Researcher: The starting design is a nanobody against hydroxymyristoyl-ACP dehydratase, possibly one domain of it, from unclassified Zetaproteobacteria.

Target: MSDFFTHSIDIPADHPCFEGHFPGFPVFPAVAQLSLLTEAIAILHGGRCVIAAIASAKFLSPLGPGATVIVELRQRGDNSIDFVIRTAALVVAKGKLTYRMVEP

Nanobody: EVQLVESGGGLVQPGGSLRLSCAASGSTFSIVPMAWYRQAPGKGRELVAGIFANGYARYADSVKGRFTISRDNAKNTLYLQMNSLRPEDTAVYYCAFEVFDLTTHTESIYWGQGTLVTVSS

The predicted pose of the binder on its target:
């Protein structure tokens, strides 16, 4: 099979992270997007993980209330991943990270 | 750390134009949105326009069609082209950058010092 994995997530329109971020310009925060990545990695590898390092991250377009996102992961090494977070229309974020699996 | 340097403000007649710019320095971060806010005397700070790295932009209704926001991602520089200026556009204009720190995995909003735009006859 491939080193490529996708996972779809719905962002609730009333997600509390939108409060005050930003006035007149609601945007799902970059740190909250990291939680989408750890969720997808956890599903891919069957266990909890923590992000160990972020080699690069670009935040390209807004992720608004009620969006459906697709997290794309491409395994590059034992614990290295290239990631893309997107909607059907737009790339929201992309980058490279390393992670560690957390013992049960 | 991130420092923001604004320029381009000044005194202009109604109907005139100004171009504001705002540059960020630093290398270990990713800039998420960039935005212009303004604060008129006696009023709260309000969004003028915001822009993401891919060019997706949002404008306040009061400036649509007159103002154009743009950014140069390679230079971490934000611009605001202001045309058809009106006296009600008189305000201190602030740039704001949301910065994601790749080392700490945290985000912060950095604000410039403000640049005054005065539109009067």
């Amino acid at each position: 099979m491939s080193d490529f994995f996708t996972h779809s997530i719905d962002i609730p329109a009333d997600h509390p992270c939108f409060e005050g971020h930003f006035p007149g310009f609601p945007v799902f925060p970059a740190v909250a997007q990291l939680s989408l990545l750890t969720e997808a990695i956890a599903i891919l590898h069957g266990g909890r993980c923590v992000i160990a390092a972020i080699a690069s991250a670009k935040f390209l377009s807004p992720l608004g209330p009620g969006a459906t996102v697709i997290v794309e992961l491409r395994q590059r090494g034992d614990n290295s991943i290239d990631f893309v977070i997107r909607t059907a229309a737009l790339v929201v974020a992309k980058g490279k990270l390393t992670y560690r699996m957390v013992e049960p | 750390e991130v420092q923001l340097v604004e320029s381009g403000g000044g005194l202009v007649q109604p109907g005139g134009s100004l171009r504001l710019s705002c540059a960020a320095s630093g290398s270990t971060f990713s800039i998420v949105p960039m935005a212009w806010y303004r604060q008129a005397p006696g009023k709260g700070r309000e969004l003028v326009a915001g822009i993401f790295a891919n060019g997706y932009a949002r404008y306040a209704d009061s400036v649509k069609g007159r103002f154009t926001i743009s950014r140069d991602n390679a230079k971490n520089t934000l611009y605001l082209q202001m045309n058809s200026l009106r006296p009600e556009d008189t305000a201190v204009y602030y740039c704001a950058f949301e910065v994601f720190d790749l080392t700490t995995h945290t985000e912060s909003i950095y604000w410039g010092q403000g640049t005054l735009v005065t539109v009067s006859s």

With residues numbered sequentially along each chain, how does it sit?

Modeller: CDR1 lies against target F22 and F59, and CDR2 covers target F25, V27 and the L60 to P62 loop. CDR3 reaches target H21, a helix bearing A30, V31 and L34, and a strand bearing I54. All structures and outcomes here are model predictions, untested by experiment.

Researcher: What does P to L at position 33, in CDR1, do?

Modeller: Predicted binding is much stronger. Proline touches target F22, while leucine reaches both F22 and F25, probably filling the space beside these rings better. Binder N54 also gains a hydrogen bond to the target's L60 backbone. This mutant becomes the best design so far.

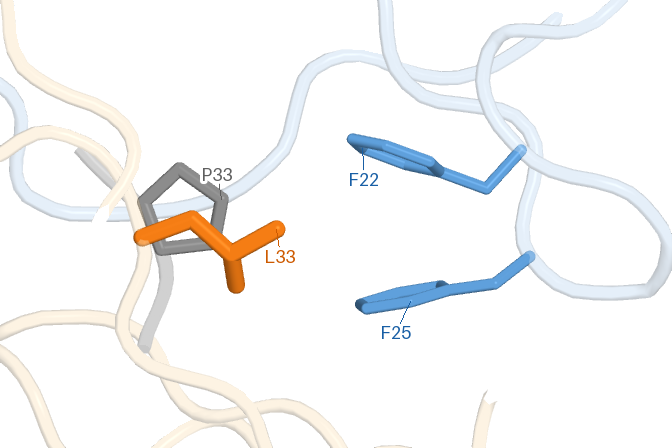
P to L at position 33 beside target F22 and F25, with the old side chain gray, the new one orange and target residues blue. Only one of the repeated predictions is pictured each time, with dashes for its possible hydrogen bonds; the text goes by what most predictions agree on, which may be fewer bonds.

Researcher: And N to W at position 54, in CDR2?

Modeller: Predicted affinity is lower, so N54 stays. Tryptophan keeps the backbone-to-backbone bond with target L60 and reaches V91, but loses the S61 contact and the second bond to L60. A small polar residue may suit this loop better.

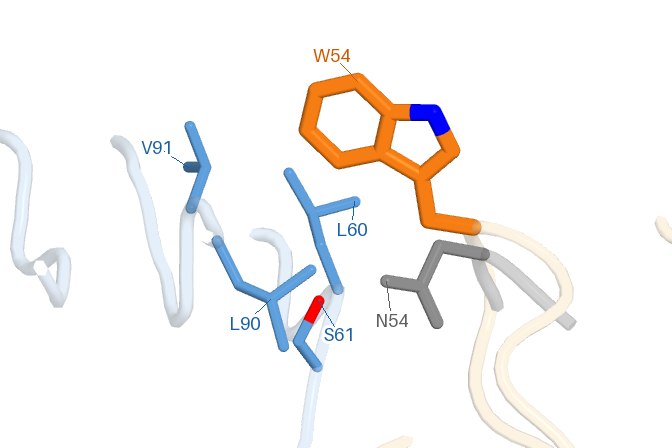
N to W at position 54, with target L60, S61, L90 and V91.

Researcher: What about L to A at position 33, E to G at 98 and E to Q at 107 together?

Modeller: The modelled interface deteriorates, and none is kept. Alanine only grazes target F22 and F25, and glycine gives up the CDR3 hydrogen bond to target H21. Glutamine bonds to H21 instead and holds the target's A30 backbone, but loses V31. Any of these losses could contribute.

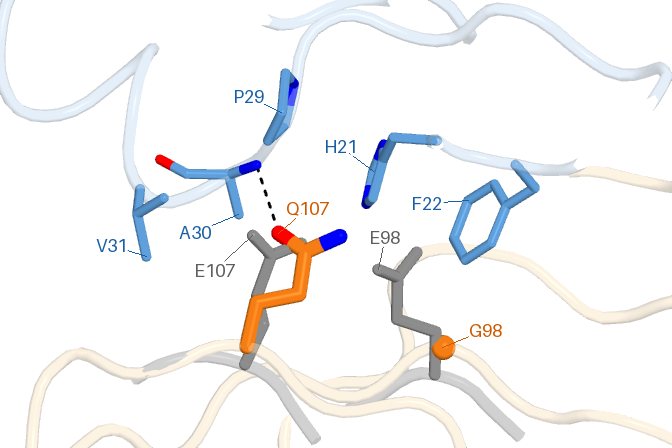
E to Q at position 107 and E to G at 98, with target H21, F22, P29, A30 and V31.

Researcher: How does Y to H at position 56, in CDR2, fare?

Modeller: Predicted binding is about the same. Either ring rests against target P62, which may explain the tolerance. Y56 stays.

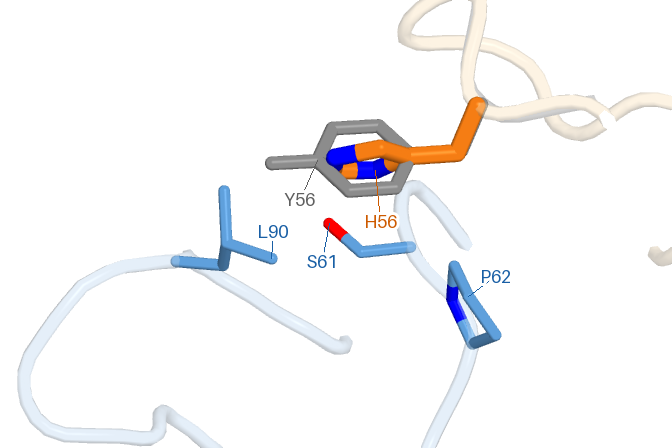
Y to H at position 56, with target S61, P62 and L90.

Researcher: Suppose we combine G to D at position 50, L to Q at 102 and E to I at 107?

Modeller: That is predicted to destabilize the complex greatly, so all are dropped. Aspartate, like glycine, hardly meets target F25. Glutamine trades contact with target A57 for a bond to the A55 backbone. Isoleucine still touches target A30 and V31 but cannot hydrogen-bond to their backbone. That loss and the new charge near F25 are both plausible causes.

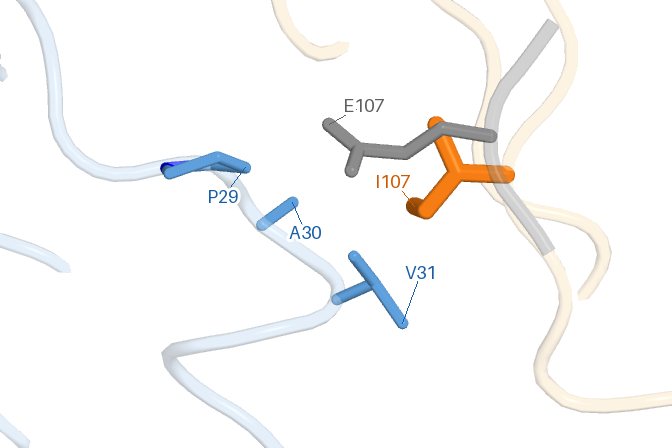
E to I at position 107, with target P29, A30 and V31.

Researcher: What happens with F to Y at position 100, in CDR3?

Modeller: Predicted affinity is essentially unchanged. Both rings contact target A30, V31, L34, I54 and F59, so the hydroxyl seems tolerated without helping. F100 remains.

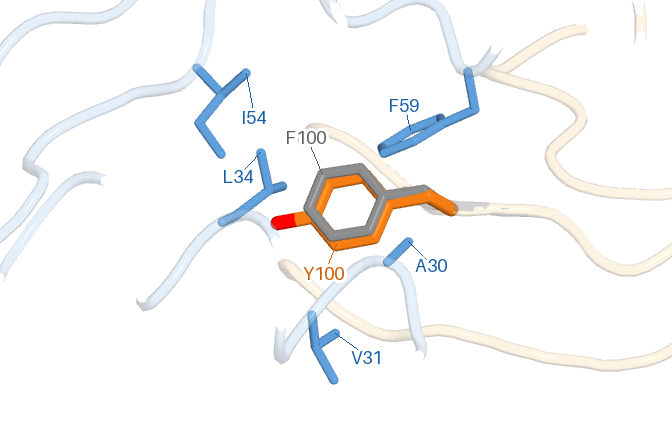
F to Y at position 100, with target A30, V31, L34, I54 and F59.

Researcher: And I to V at position 31, in CDR1?

Modeller: The modelled interface holds steady. Both side chains merely brush target F59, so removing a carbon probably matters little. I31 is retained.

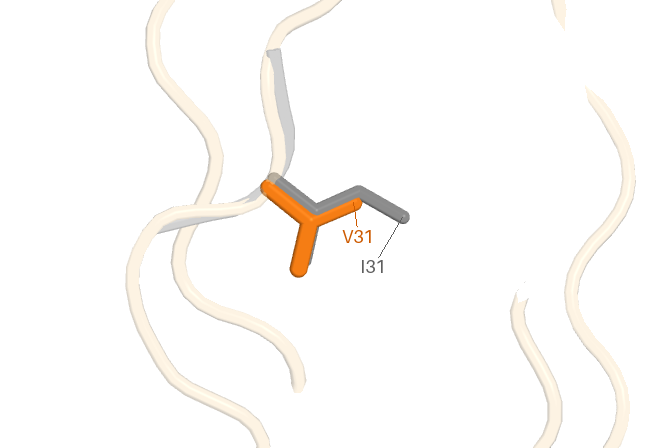
I to V at position 31, with no target residue close enough to draw.

Researcher: What does Y to L at position 56 give?

Modeller: Weaker predicted binding, so it is set aside. Leucine leaves target P62 for L90. Since histidine keeps both the P62 contact and the predicted affinity, a flat ring against that proline appears useful.

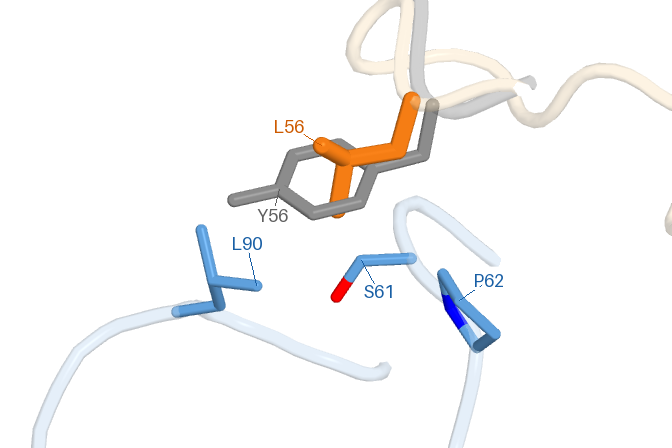
Y to L at position 56, with target S61, P62 and L90.

Researcher: How about F to N at position 52, F to Y at 100 and E to R at 107?

Modeller: Predicted affinity is far lower, and the mutant is discarded. It has no reliable placement on the target, so its contacts cannot be read. Y100 alone is tolerated, which casts suspicion on the other mutations. One removes a ring spanning target F25, V27 and L60 to P62, and the other reverses the charge beside the target helix.

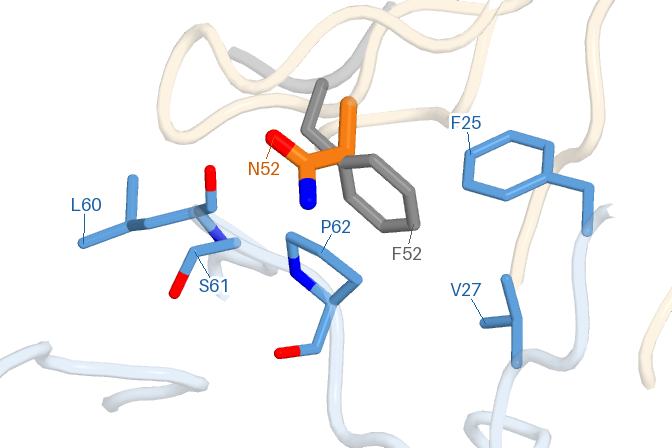
F to N at position 52, laid onto the earlier design's pose, with target F25, V27, L60, S61 and P62.

Researcher: What about R to Y at position 58, T to V at 103 and H to F at 105?

Modeller: The modelled interface improves. In CDR2, tyrosine adds target G24 to arginine's contact with F25. In CDR3, phenylalanine extends histidine's contacts with target I51 and I54 to L34 and A53, while position 103 makes no consistent contact either way. Broader nonpolar coverage may outweigh the loss of binder N54's second bond and L102's contacts with target S56 and A57, though no single mutation can be credited. All three enter the best design so far.

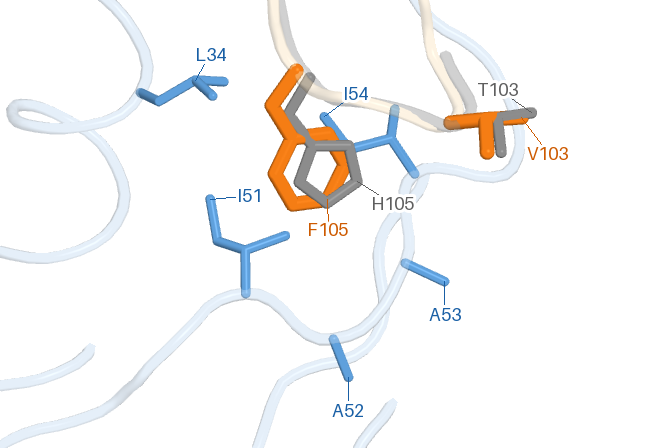
H to F at position 105 and T to V at 103, with target L34, I51, A52, A53 and I54.

Researcher: From there, what does F to D at position 100 do?

Modeller: It is predicted to destabilize the complex severely, and no dependable binding arrangement emerges. A short, charged side chain presumably cannot replace a ring among target A30, V31, L34, I54 and F59. F100 stays.

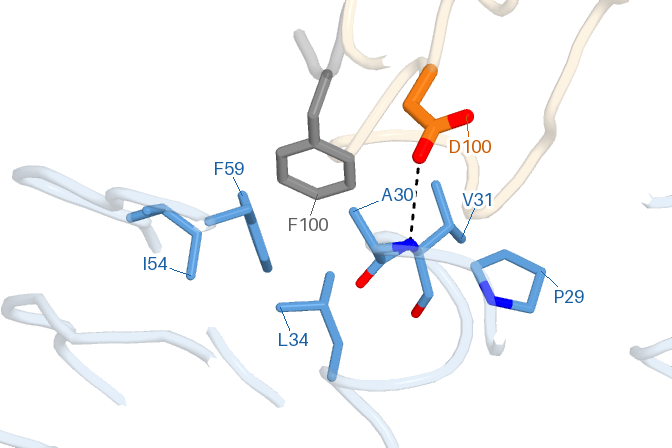
F to D at position 100, with target P29, A30, V31, L34, I54 and F59.

Researcher: And I to V at position 31, F to L at 52 and Y to W at 58 together?

Modeller: Predicted binding is much weaker, so none carries forward. Valine remains marginal to target F59. Leucine keeps target L60 to P62 but loses F25 and V27, while tryptophan holds F25 and swaps G24 for F22. V31 in the binder was neutral earlier, pointing toward position 52 or 58.

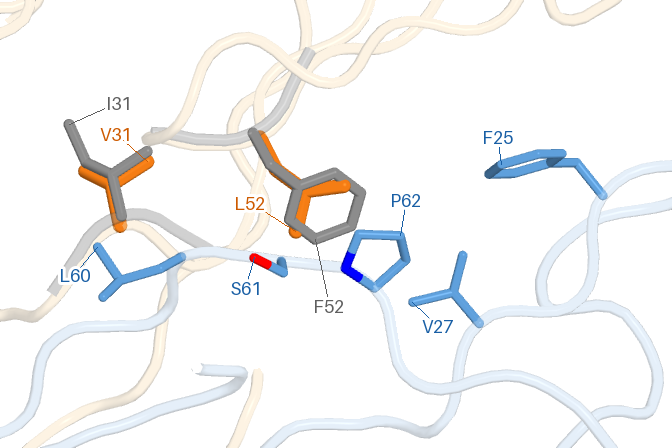
F to L at position 52 and I to V at 31, with target F25, V27, L60, S61 and P62.

Researcher: What comes of E to V at position 107?

Modeller: Predicted affinity falls, and E107 stays. Valine touches only target V31, losing P29, A30 and both backbone hydrogen bonds. Glutamate probably accepts bonds from exposed amides at the helix's start, which a hydrocarbon cannot do.

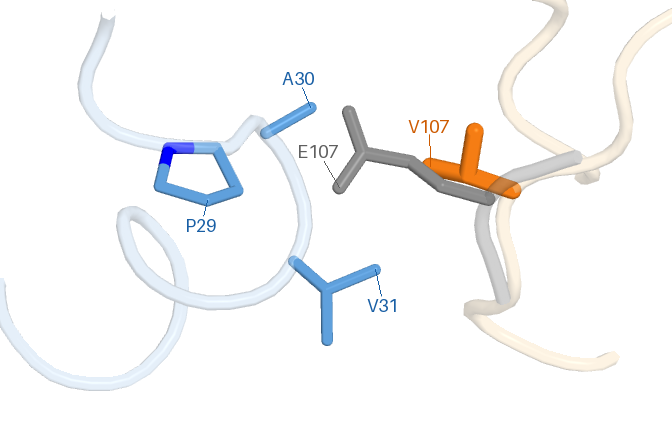
E to V at position 107, with target P29, A30 and V31.

Researcher: And F to P at position 52?

Modeller: The modelled interface deteriorates sharply, so F52 remains. Proline retains only target P62, and neighbouring binder A53 loses its backbone bond to target L60. Lost packing and an altered CDR2 backbone may both matter.

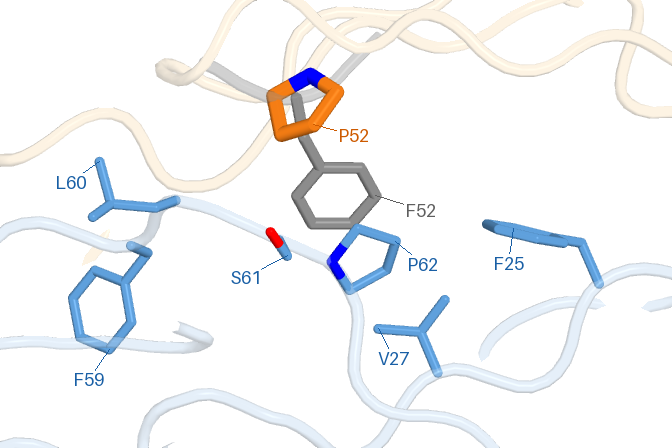
F to P at position 52, with target F25, V27, F59, L60, S61 and P62.

Researcher: How does L to M at position 33 compare?

Modeller: Predicted binding stays level. In this design both residues contact target F22, suggesting that either medium-sized hydrophobic side chain serves. L33 is kept.

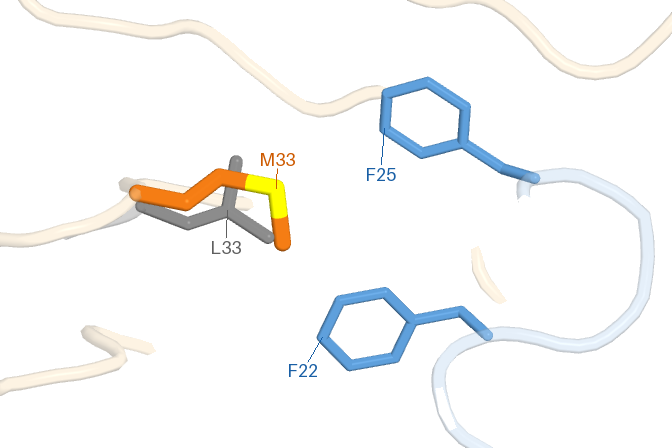
L to M at position 33, with target F22 and F25.

Researcher: What about F to L at position 52 alone?

Modeller: Predicted affinity is much lower, and the mutation is rejected. Leucine again touches target L60, S61 and P62 but misses F25 and V27. Hydrophobicity alone seems insufficient without the ring's reach. This mutation could by itself account for the earlier combination containing it.

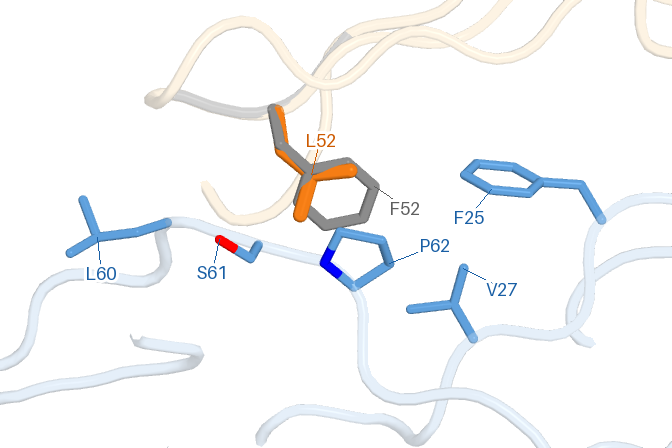
F to L at position 52, with target F25, V27, L60, S61 and P62.

Researcher: Which design is best overall?

Modeller: The one carrying L33, Y58, V103 and F105. Its interface is confidently modelled, and its predicted binding is far stronger than at the start.

Final design: EVQLVESGGGLVQPGGSLRLSCAASGSTFSIVLMAWYRQAPGKGRELVAGIFANGYAYYADSVKGRFTISRDNAKNTLYLQMNSLRPEDTAVYYCAFEVFDLVTFTESIYWGQGTLVTVSS

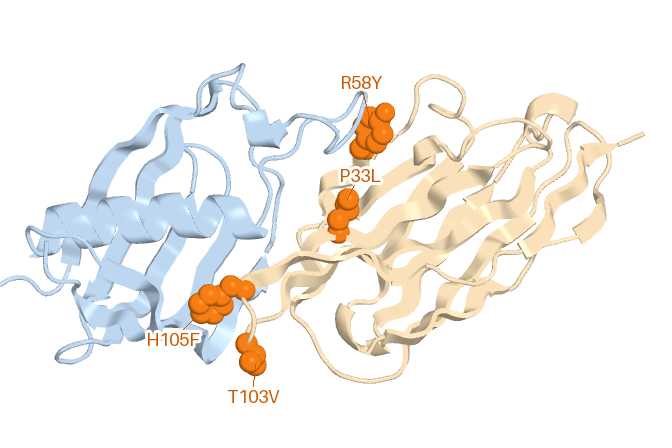
The whole final complex, with the target pale blue, the binder pale orange and side chains that differ from the start as orange spheres.

Researcher: So what does this target want from a binder?

Modeller: The predictions favor broad hydrophobic contact with a few well-placed hydrogen bonds. Binder F52 bridges target F25 and V27 to the L60 to P62 loop, and F or Y at binder position 100 covers the patch around target L34, I54 and F59. Binder position 33 suits L or M against target F22, and 56 suits a ring against target P62. Binder E107 holds the target's A30 and V31 backbone, while N54 suits the loop at target L60. Binder Y58 and F105 are favored as part of a group, and E98's bond to target H21 is never examined alone.

In the binder, the predictions argue against smaller residues at 52, aspartate at 100, tryptophan at 54, leucine at 56 and nonpolar replacements at 107.